# A nanobody against a GIY-YIG nuclease, one swap at a time

The starting design is a nanobody (VHH) modelled against a GIY-YIG nuclease family protein from Sphingomonadales, where it lies across a surface of helices and strands. All structures and outcomes here are computed, and none has been checked by experiment.

Target sequence: MEKGGWVYIMANRYRGGMYVGVSADLIRRVHRHRTGEGSAHVAERDKTMLVYAERHEEIEQAIVREKRIKRWRREWKFALIEEENPDWRDLWEVWFSKE

Starting design: EVQLVESGGGVVQPGGSLRLSCAASGFTFSIESMYWYRQAAGIERELIASISSDGTTEYVDSVKGRFTISRDNSENTMYLQMNSLRAEDTGLYYCAALELITRGIRTLPYLYWGQGTLVTVSS

Here is the predicted structure of the unmutated complex.
């Protein structure tokens, strides 16, 4: 069984610019987005808020899903994010707030 | 309750070595990945090393070749072997652990933090 994967969406503000990505290690990948390390694209560097993430048991499933979401209209991405995160909270902070 | 306890910090001369430990307990679900961060005075925490449940490791360039992360899955314990220490390695070292929590068809990530262990490399 292959290693799992994450499809995620980074944003620069509420309903702003978005970057859709896929990674086997969500924490390492989001950390790189937030710090700008390892990013080759300028458009990726300004999107530092994690606003959406979904887990897939196999990385190939995540890759297929990520490719589909990348082609979606902005309004469809808004609906996806807002189903669970209507205020576009930075999920990085939410997940770290379990104290 | 989830707890992460770091140990092994201390004062060491440049070129010296230290081994940090992080013991994790209280998890209900599996721990997917564990991480070492460090925080120097006046700087935000920096991710320096990671290890996944299958043993895959990754390091930032500044520590690659000098630091080795390892993991004992049977005891949920992670280690960081630090060799060839430099003054810039001084800081508070935190471990973090990613728990994947499955609720129905959804899997959610939660990241827990330890309180940190101090490493001082004095010239």
């Amino acid at each position: 069984m292959e290693k799992g994967g994450w499809v995620y969406i980074m944003a620069n503000r509420y309903r702003g610019g978005m970057y859709v990505g896929v990674s086997a290690d969500l924490i390492r990948r989001v950390h790189r987005h937030r710090t700008g390390e390892g990013s080759a694209h300028v458009a990726e560097r300004d999107k530092t808020m994690l606003v959406y993430a979904e887990r897939h048991e196999e990385i190939e499933q995540a890759i297929v899903r990520e490719k589909r979401i990348k082609r979606w209209r902005r309004e469809w991405k808004f609906a996806l994010i807002e189903e669970e995160n209507p205020d576009w909270r930075d999920l990085w902070e939410v997940w770290f707030s379990k104290e | 309750e989830v707890q992460l306890v770091e140990s092994g910090g201390g004062v060491v001369q440049p070129g010296g070595s230290l081994r940090l430990s992080c013991a994790a307990s209280g998890f209900t679900f599996s721990i997917e990945s564990m991480y070492w961060y460090r925080q120097a005075a006046g700087i935000e925490r920096e991710l320096i090393a990671s290890i996944s449940s299958d043993g895959t490791t990754e390091y930032v360039d500044s520590v690659k070749g000098r630091f080795t992360i390892s993991r004992d899955n049977s005891e949920n314990t992670m280690y960081l072997q630090m060799n060839s220490l430099r003054a810039e390695d001084t800081g508070l070292y935190y471990c973090a652990a990613l728990e994947l929590i499955t609720r129905g068809i959804r899997t959610l990530p939660y990241l827990y933090w330890g309180q940190g262990t101090l490493v001082t490399v004095s010239s």

Residues are numbered sequentially along each chain, not by an antibody scheme. The binder's CDR3 loop supplies most of the interface. Its Leu98, Leu100, Pro109, Tyr110 and Leu111 cover a hydrophobic patch formed by target Trp6, Ile27, Trp95 and Phe96, while its Arg106 pairs with target Glu84. CDR1, CDR2 and the framework meet the target between Asp25 and His31. Each variant makes one swap in the running best, which is at first this design.

## The hydrophobic patch around target Trp6 and Ile27

Swapping proline 109 to alanine in CDR3 is predicted to weaken binding. The proline ring rests against target Trp6 and Trp95, and with alanine the binder cannot be placed reliably. Proline probably provides both a nonpolar surface and a stiff bend in the loop, and it stays.

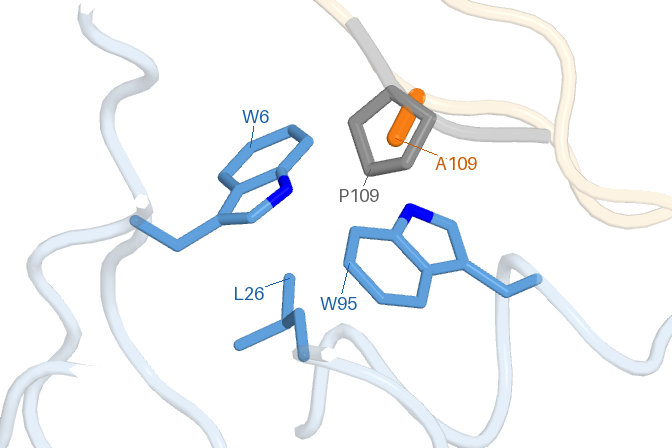
Proline 109 to alanine, with the old side chain in gray, the new one in orange, and target Trp6, Leu26 and Trp95 in blue. These views use one predicted model apiece and draw its polar contacts as dashes; some don't hold up in repeat predictions, and the text doesn't count them.

Leucine 100 to alanine, also in CDR3, is favored by the calculation and gives a new running best. Leucine lies against target Trp6, whereas alanine only grazes Trp6 and Arg55. The binder shifts, giving up some contacts, but its Ile31 backbone now hydrogen-bonds to target Arg55 and its Tyr37 reaches target Phe96. Removing bulk may let the whole binder settle more comfortably.

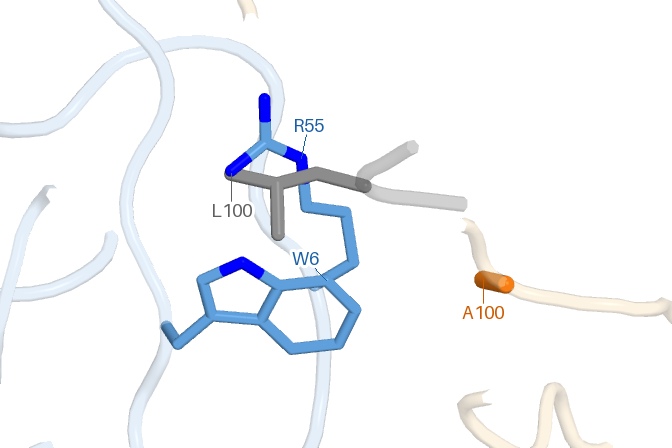
Leucine 100 to alanine beside target Trp6 and Arg55, with the old binder laid onto the new pose.

With leucine 98 changed to phenylalanine, the design ranks far lower. In the running best, this CDR3 leucine nestles among target Trp6, Leu26, Ile27 and Trp95. The variant has no dependable pose, which suggests that the space cannot take a larger, rigid ring, even a hydrophobic one.

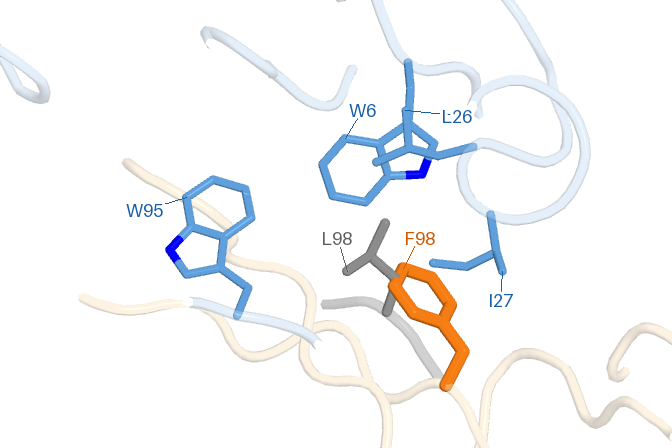
Leucine 98 to phenylalanine among target Trp6, Leu26, Ile27 and Trp95.

In CDR1, tyrosine 35 to leucine is predicted to strengthen binding and is carried forward. Tyrosine touches target Asp25 and Ile27 and hydrogen-bonds to the aspartate, while leucine keeps only the Ile27 contact. The pose moves again: binder Ile31 and Ser50 lose their hydrogen bonds, but binder Glu32 comes against target Trp6 and Arg55, and binder Ala100 also meets that arginine. Leucine is a natural partner for isoleucine, though the gain could equally come from the repositioning.

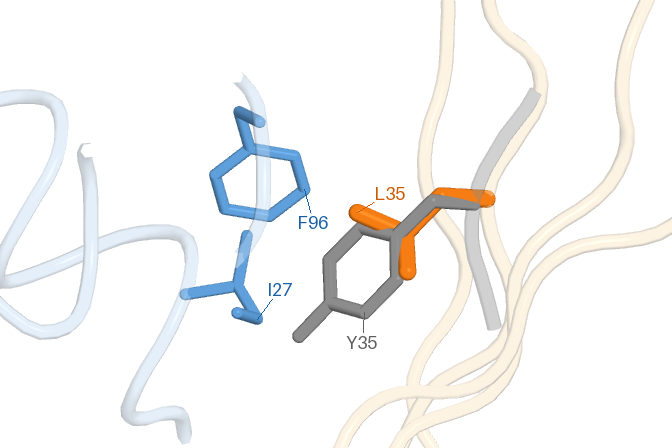
Tyrosine 35 to leucine near target Ile27 and Phe96, with the old binder laid onto the new pose.

## The target's charged residues and the patch between them

Arginine 106 to glutamate, in CDR3, is strongly disfavored by the calculation. The arginine now forms a salt bridge with target Glu83 and leans on Leu80, although it sits near the target's positive Arg65. Reversing the charge leaves the binder without a reliable placement. Repulsion from target Glu83 and Glu84 plausibly outweighs any attraction to Arg65.

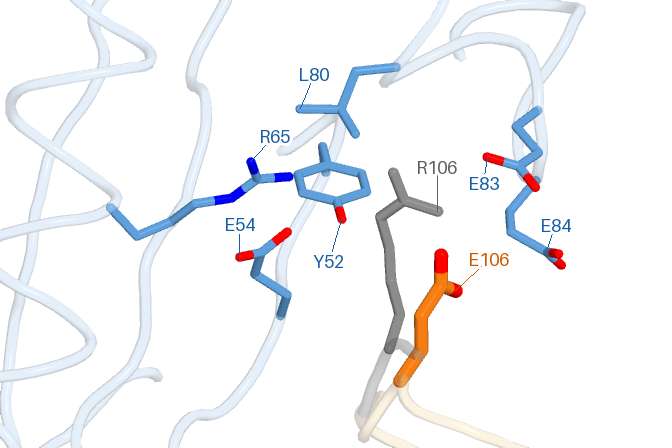
Arginine 106 to glutamate near target Arg65, Leu80, Glu83 and Glu84.

Changing arginine 106 to isoleucine is predicted to diminish binding sharply. The salt bridge disappears, and isoleucine merely brushes target Tyr52 and Glu54. Salt bridges from binder Asp54 to target Lys3 and from binder Glu58 to target Arg32 go too. A short nonpolar side chain seems to lack both the reach and the charge for this site.

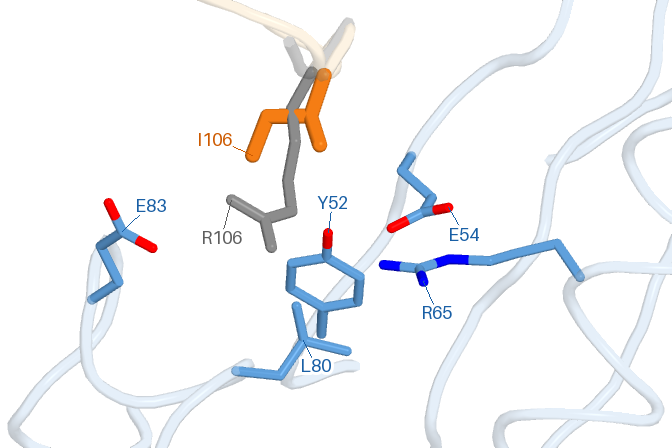
Arginine 106 to isoleucine with target Tyr52, Glu54, Arg65, Leu80 and Glu83.

The alanine 100 to glycine variant is predicted to bind much more weakly. Alanine's methyl group sits against target Trp6 and Arg55, whereas glycine makes no lasting contact, and binder Glu32 and Leu111 each lose a partner as well. Alanine thus appears to be a useful middle size, less crowded than leucine and less flexible than glycine.

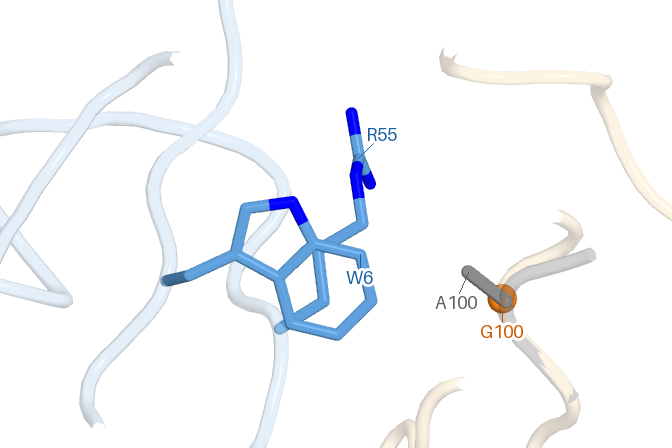
Alanine 100 to glycine beside target Trp6 and Arg55.

Threonine 56 to serine, in CDR2, leaves the ranking about the same, and the running best keeps threonine. Threonine touches target Arg28, while serine, one methyl group smaller, has no consistent partner. That contact apparently contributes little.

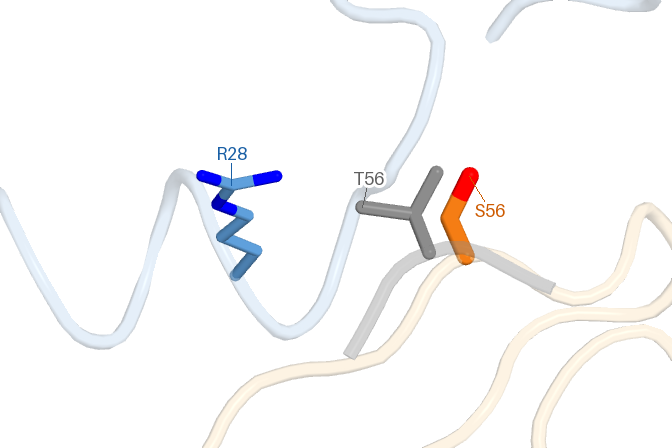
Threonine 56 to serine next to target Arg28.

Swapping proline 109 to histidine ranks far lower. By now the proline is surrounded by target Trp6, Leu26, Ala53 and Trp95, and histidine yields no trustworthy pose. A larger, polar ring probably suits this hollow poorly, and like alanine it gives up proline's restraint on the backbone.

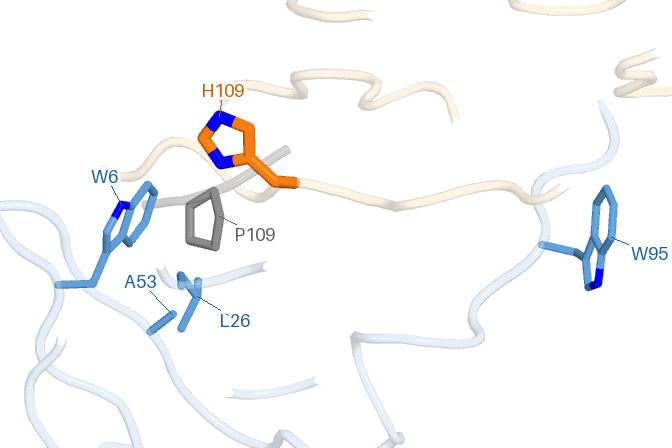
Proline 109 to histidine among target Trp6, Leu26 and Trp95.

The calculation disfavors leucine 111 to isoleucine in CDR3. Leucine spans target Trp95 and Phe96, but isoleucine reaches only Trp95, and binder Leu98 loses its own contact with that tryptophan. The two side chains are the same size, so the position of the branch is the likely cause.

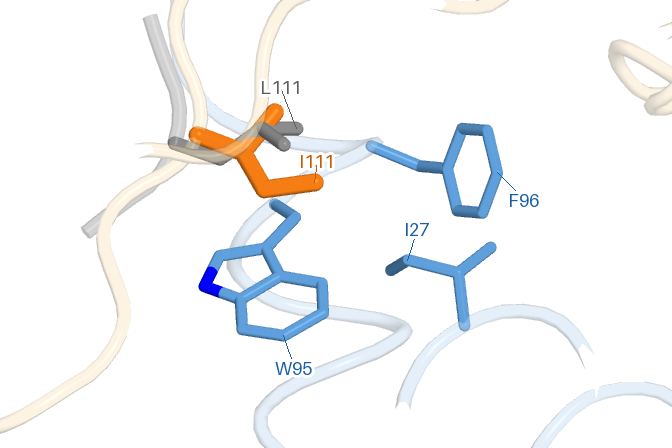
Leucine 111 to isoleucine with target Ile27, Trp95 and Phe96.

Arginine 106 to valine is predicted to weaken binding. Valine gives up target Glu83 and Leu80 for a glancing touch on Tyr52 and Glu54, again pointing to a need for length and positive charge. The contacts do not explain why it costs less than isoleucine.

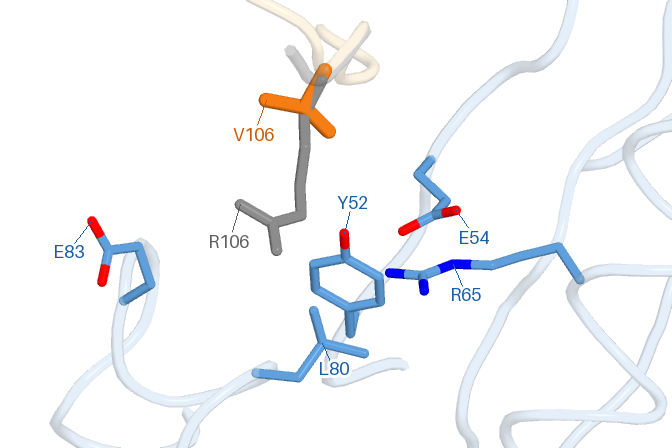
Arginine 106 to valine near target Tyr52, Glu54, Arg65, Leu80 and Glu83.

## The target's aromatic residues and their neighbors

With leucine 108 swapped to phenylalanine in CDR3, the design is predicted to bind more tightly and becomes the running best. Leucine contacts target Tyr52, Glu54 and Glu84, and phenylalanine retains Tyr52 and Glu84. The binder shifts so that its Tyr37 hydrogen-bonds to target His31 and its Leu47 meets target Arg28, while losses include the salt bridge from its Glu58 to target Arg32. Pairing an aromatic ring with the target's tyrosine may help, as may the new framework contacts.

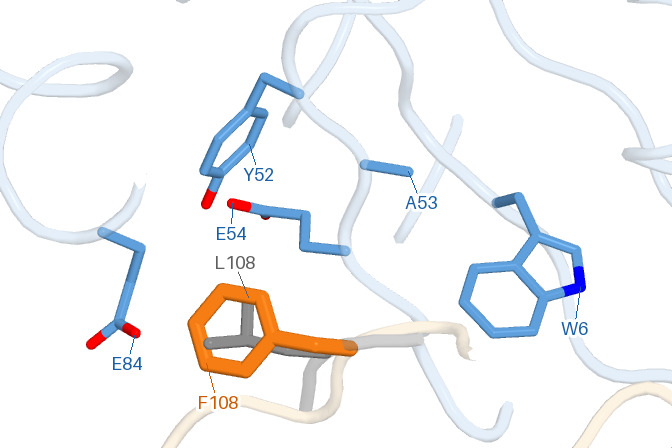
Leucine 108 to phenylalanine beside target Tyr52, Glu54 and Glu84.

Returning leucine 35 to tyrosine ranks far lower, so leucine stays. Tyrosine recovers its hydrogen bond to target Asp25, and other contacts appear, including a salt bridge from binder Glu58 to target Arg28. However, binder Tyr37 parts from target His31, and binder Ala100 from target Trp6. Both comparisons at this position favor leucine, perhaps because the longer ring keeps the rest of the interface from seating well.

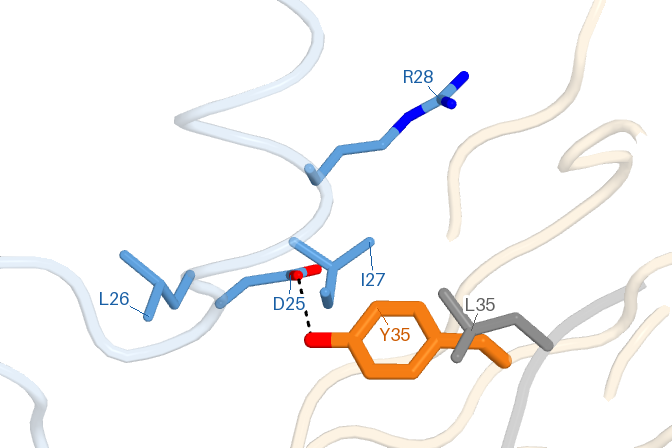
Leucine 35 to tyrosine with target Asp25, Leu26, Ile27 and Arg28.

Leucine 111 to lysine is predicted to diminish binding greatly. Leucine here lies against target Ile27 and Trp95, and with lysine no convincing pose emerges. The likely cost is that of burying a charge among nonpolar side chains.

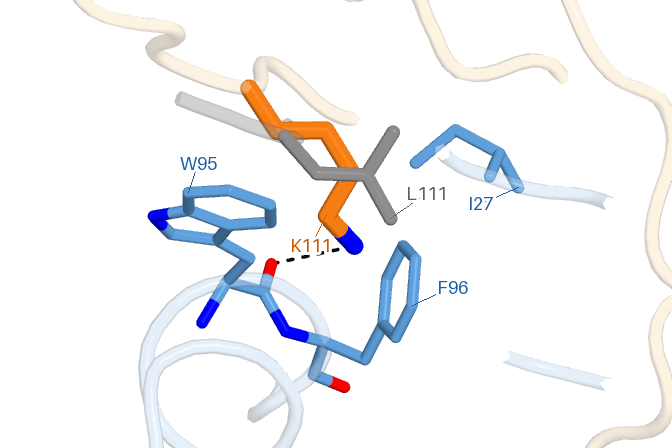
Leucine 111 to lysine among target Ile27, Trp95 and Phe96.

In CDR1, glutamate 32 to aspartate is predicted to boost binding, and the swap is kept. Both acids rest on target Trp6 and form a salt bridge with target Arg55, but aspartate adds a hydrogen bond to Trp6. Binder Leu98 also gains target Leu26, and binder Leu111 gains target Phe96. The shorter side chain seems to place the same charge more precisely.

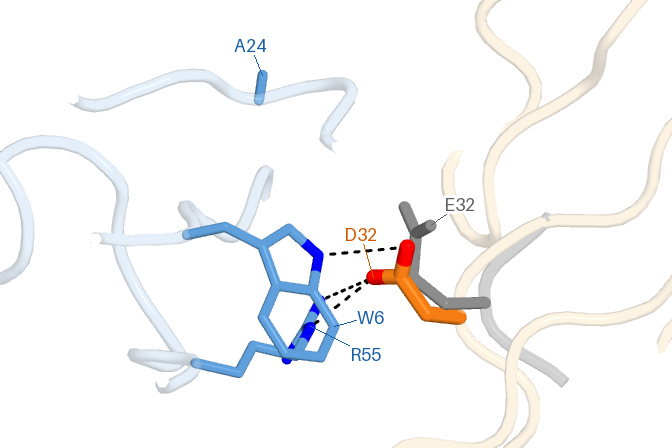
Glutamate 32 to aspartate near target Trp6, Ala24 and Arg55.

Arginine 106 to tyrosine is heavily disfavored by the calculation. In the running best, arginine hydrogen-bonds to target Tyr52 as well as pairing with Glu83. Tyrosine only skims these residues and target Glu54 and Leu80, and packing against target His31 and Phe96 is reduced. Size and a hydroxyl group apparently cannot replace the positive charge.

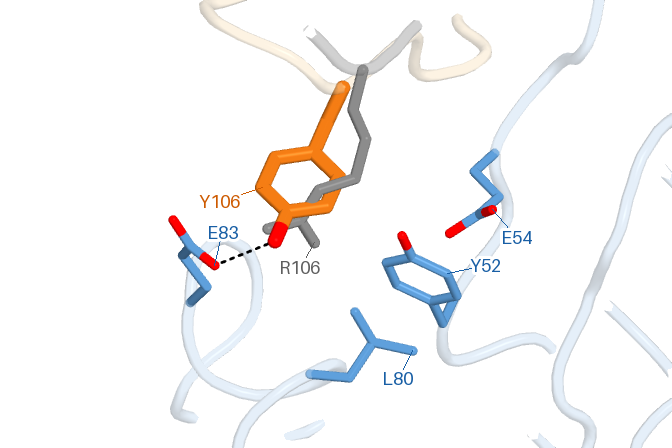
Arginine 106 to tyrosine with target Tyr52, Glu54, Leu80 and Glu83.

## The interface as a whole

The best design overall carries glutamate 32 to aspartate, tyrosine 35 to leucine, leucine 100 to alanine and leucine 108 to phenylalanine. It ranks far higher than the start, and its interface is predicted with confidence.

Final design: EVQLVESGGGVVQPGGSLRLSCAASGFTFSIDSMLWYRQAAGIERELIASISSDGTTEYVDSVKGRFTISRDNSENTMYLQMNSLRAEDTGLYYCAALEAITRGIRTFPYLYWGQGTLVTVSS

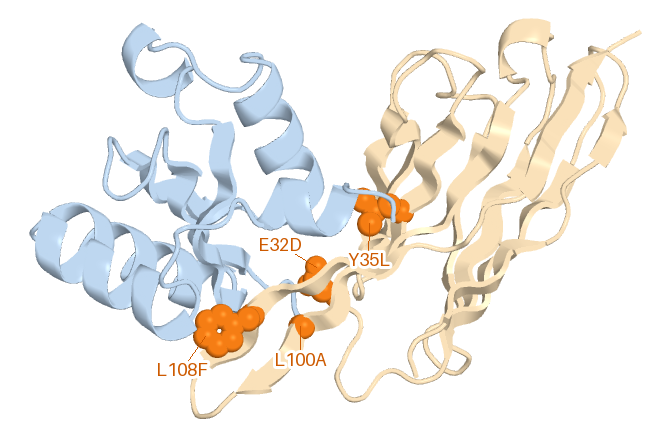
The final complex, with the target in pale blue, the binder in pale orange and the side chains that differ from the start as orange spheres.

The predictions favor a binder whose Leu98, Pro109 and Leu111 fit closely into the target's hydrophobic patch of Trp6, Leu26, Ile27, Trp95 and Phe96. Around that core, they prefer a small alanine at binder position 100, leucine at 35 against target Ile27, and phenylalanine at 108 against target Tyr52. Complementary charges flank it, with binder Asp32 engaging target Arg55 and Trp6, and binder Arg106 reaching target Glu83 and Tyr52. Binder position 56 accepts either threonine or serine.

By the same predictions, the binder should avoid bulkier side chains at 35, 98 and 100, glycine at 100, and altered branching or a positive charge at 111. It should keep proline at 109 and a long, positively charged side chain at 106, where every acidic, aliphatic or aromatic replacement tried ranks lower.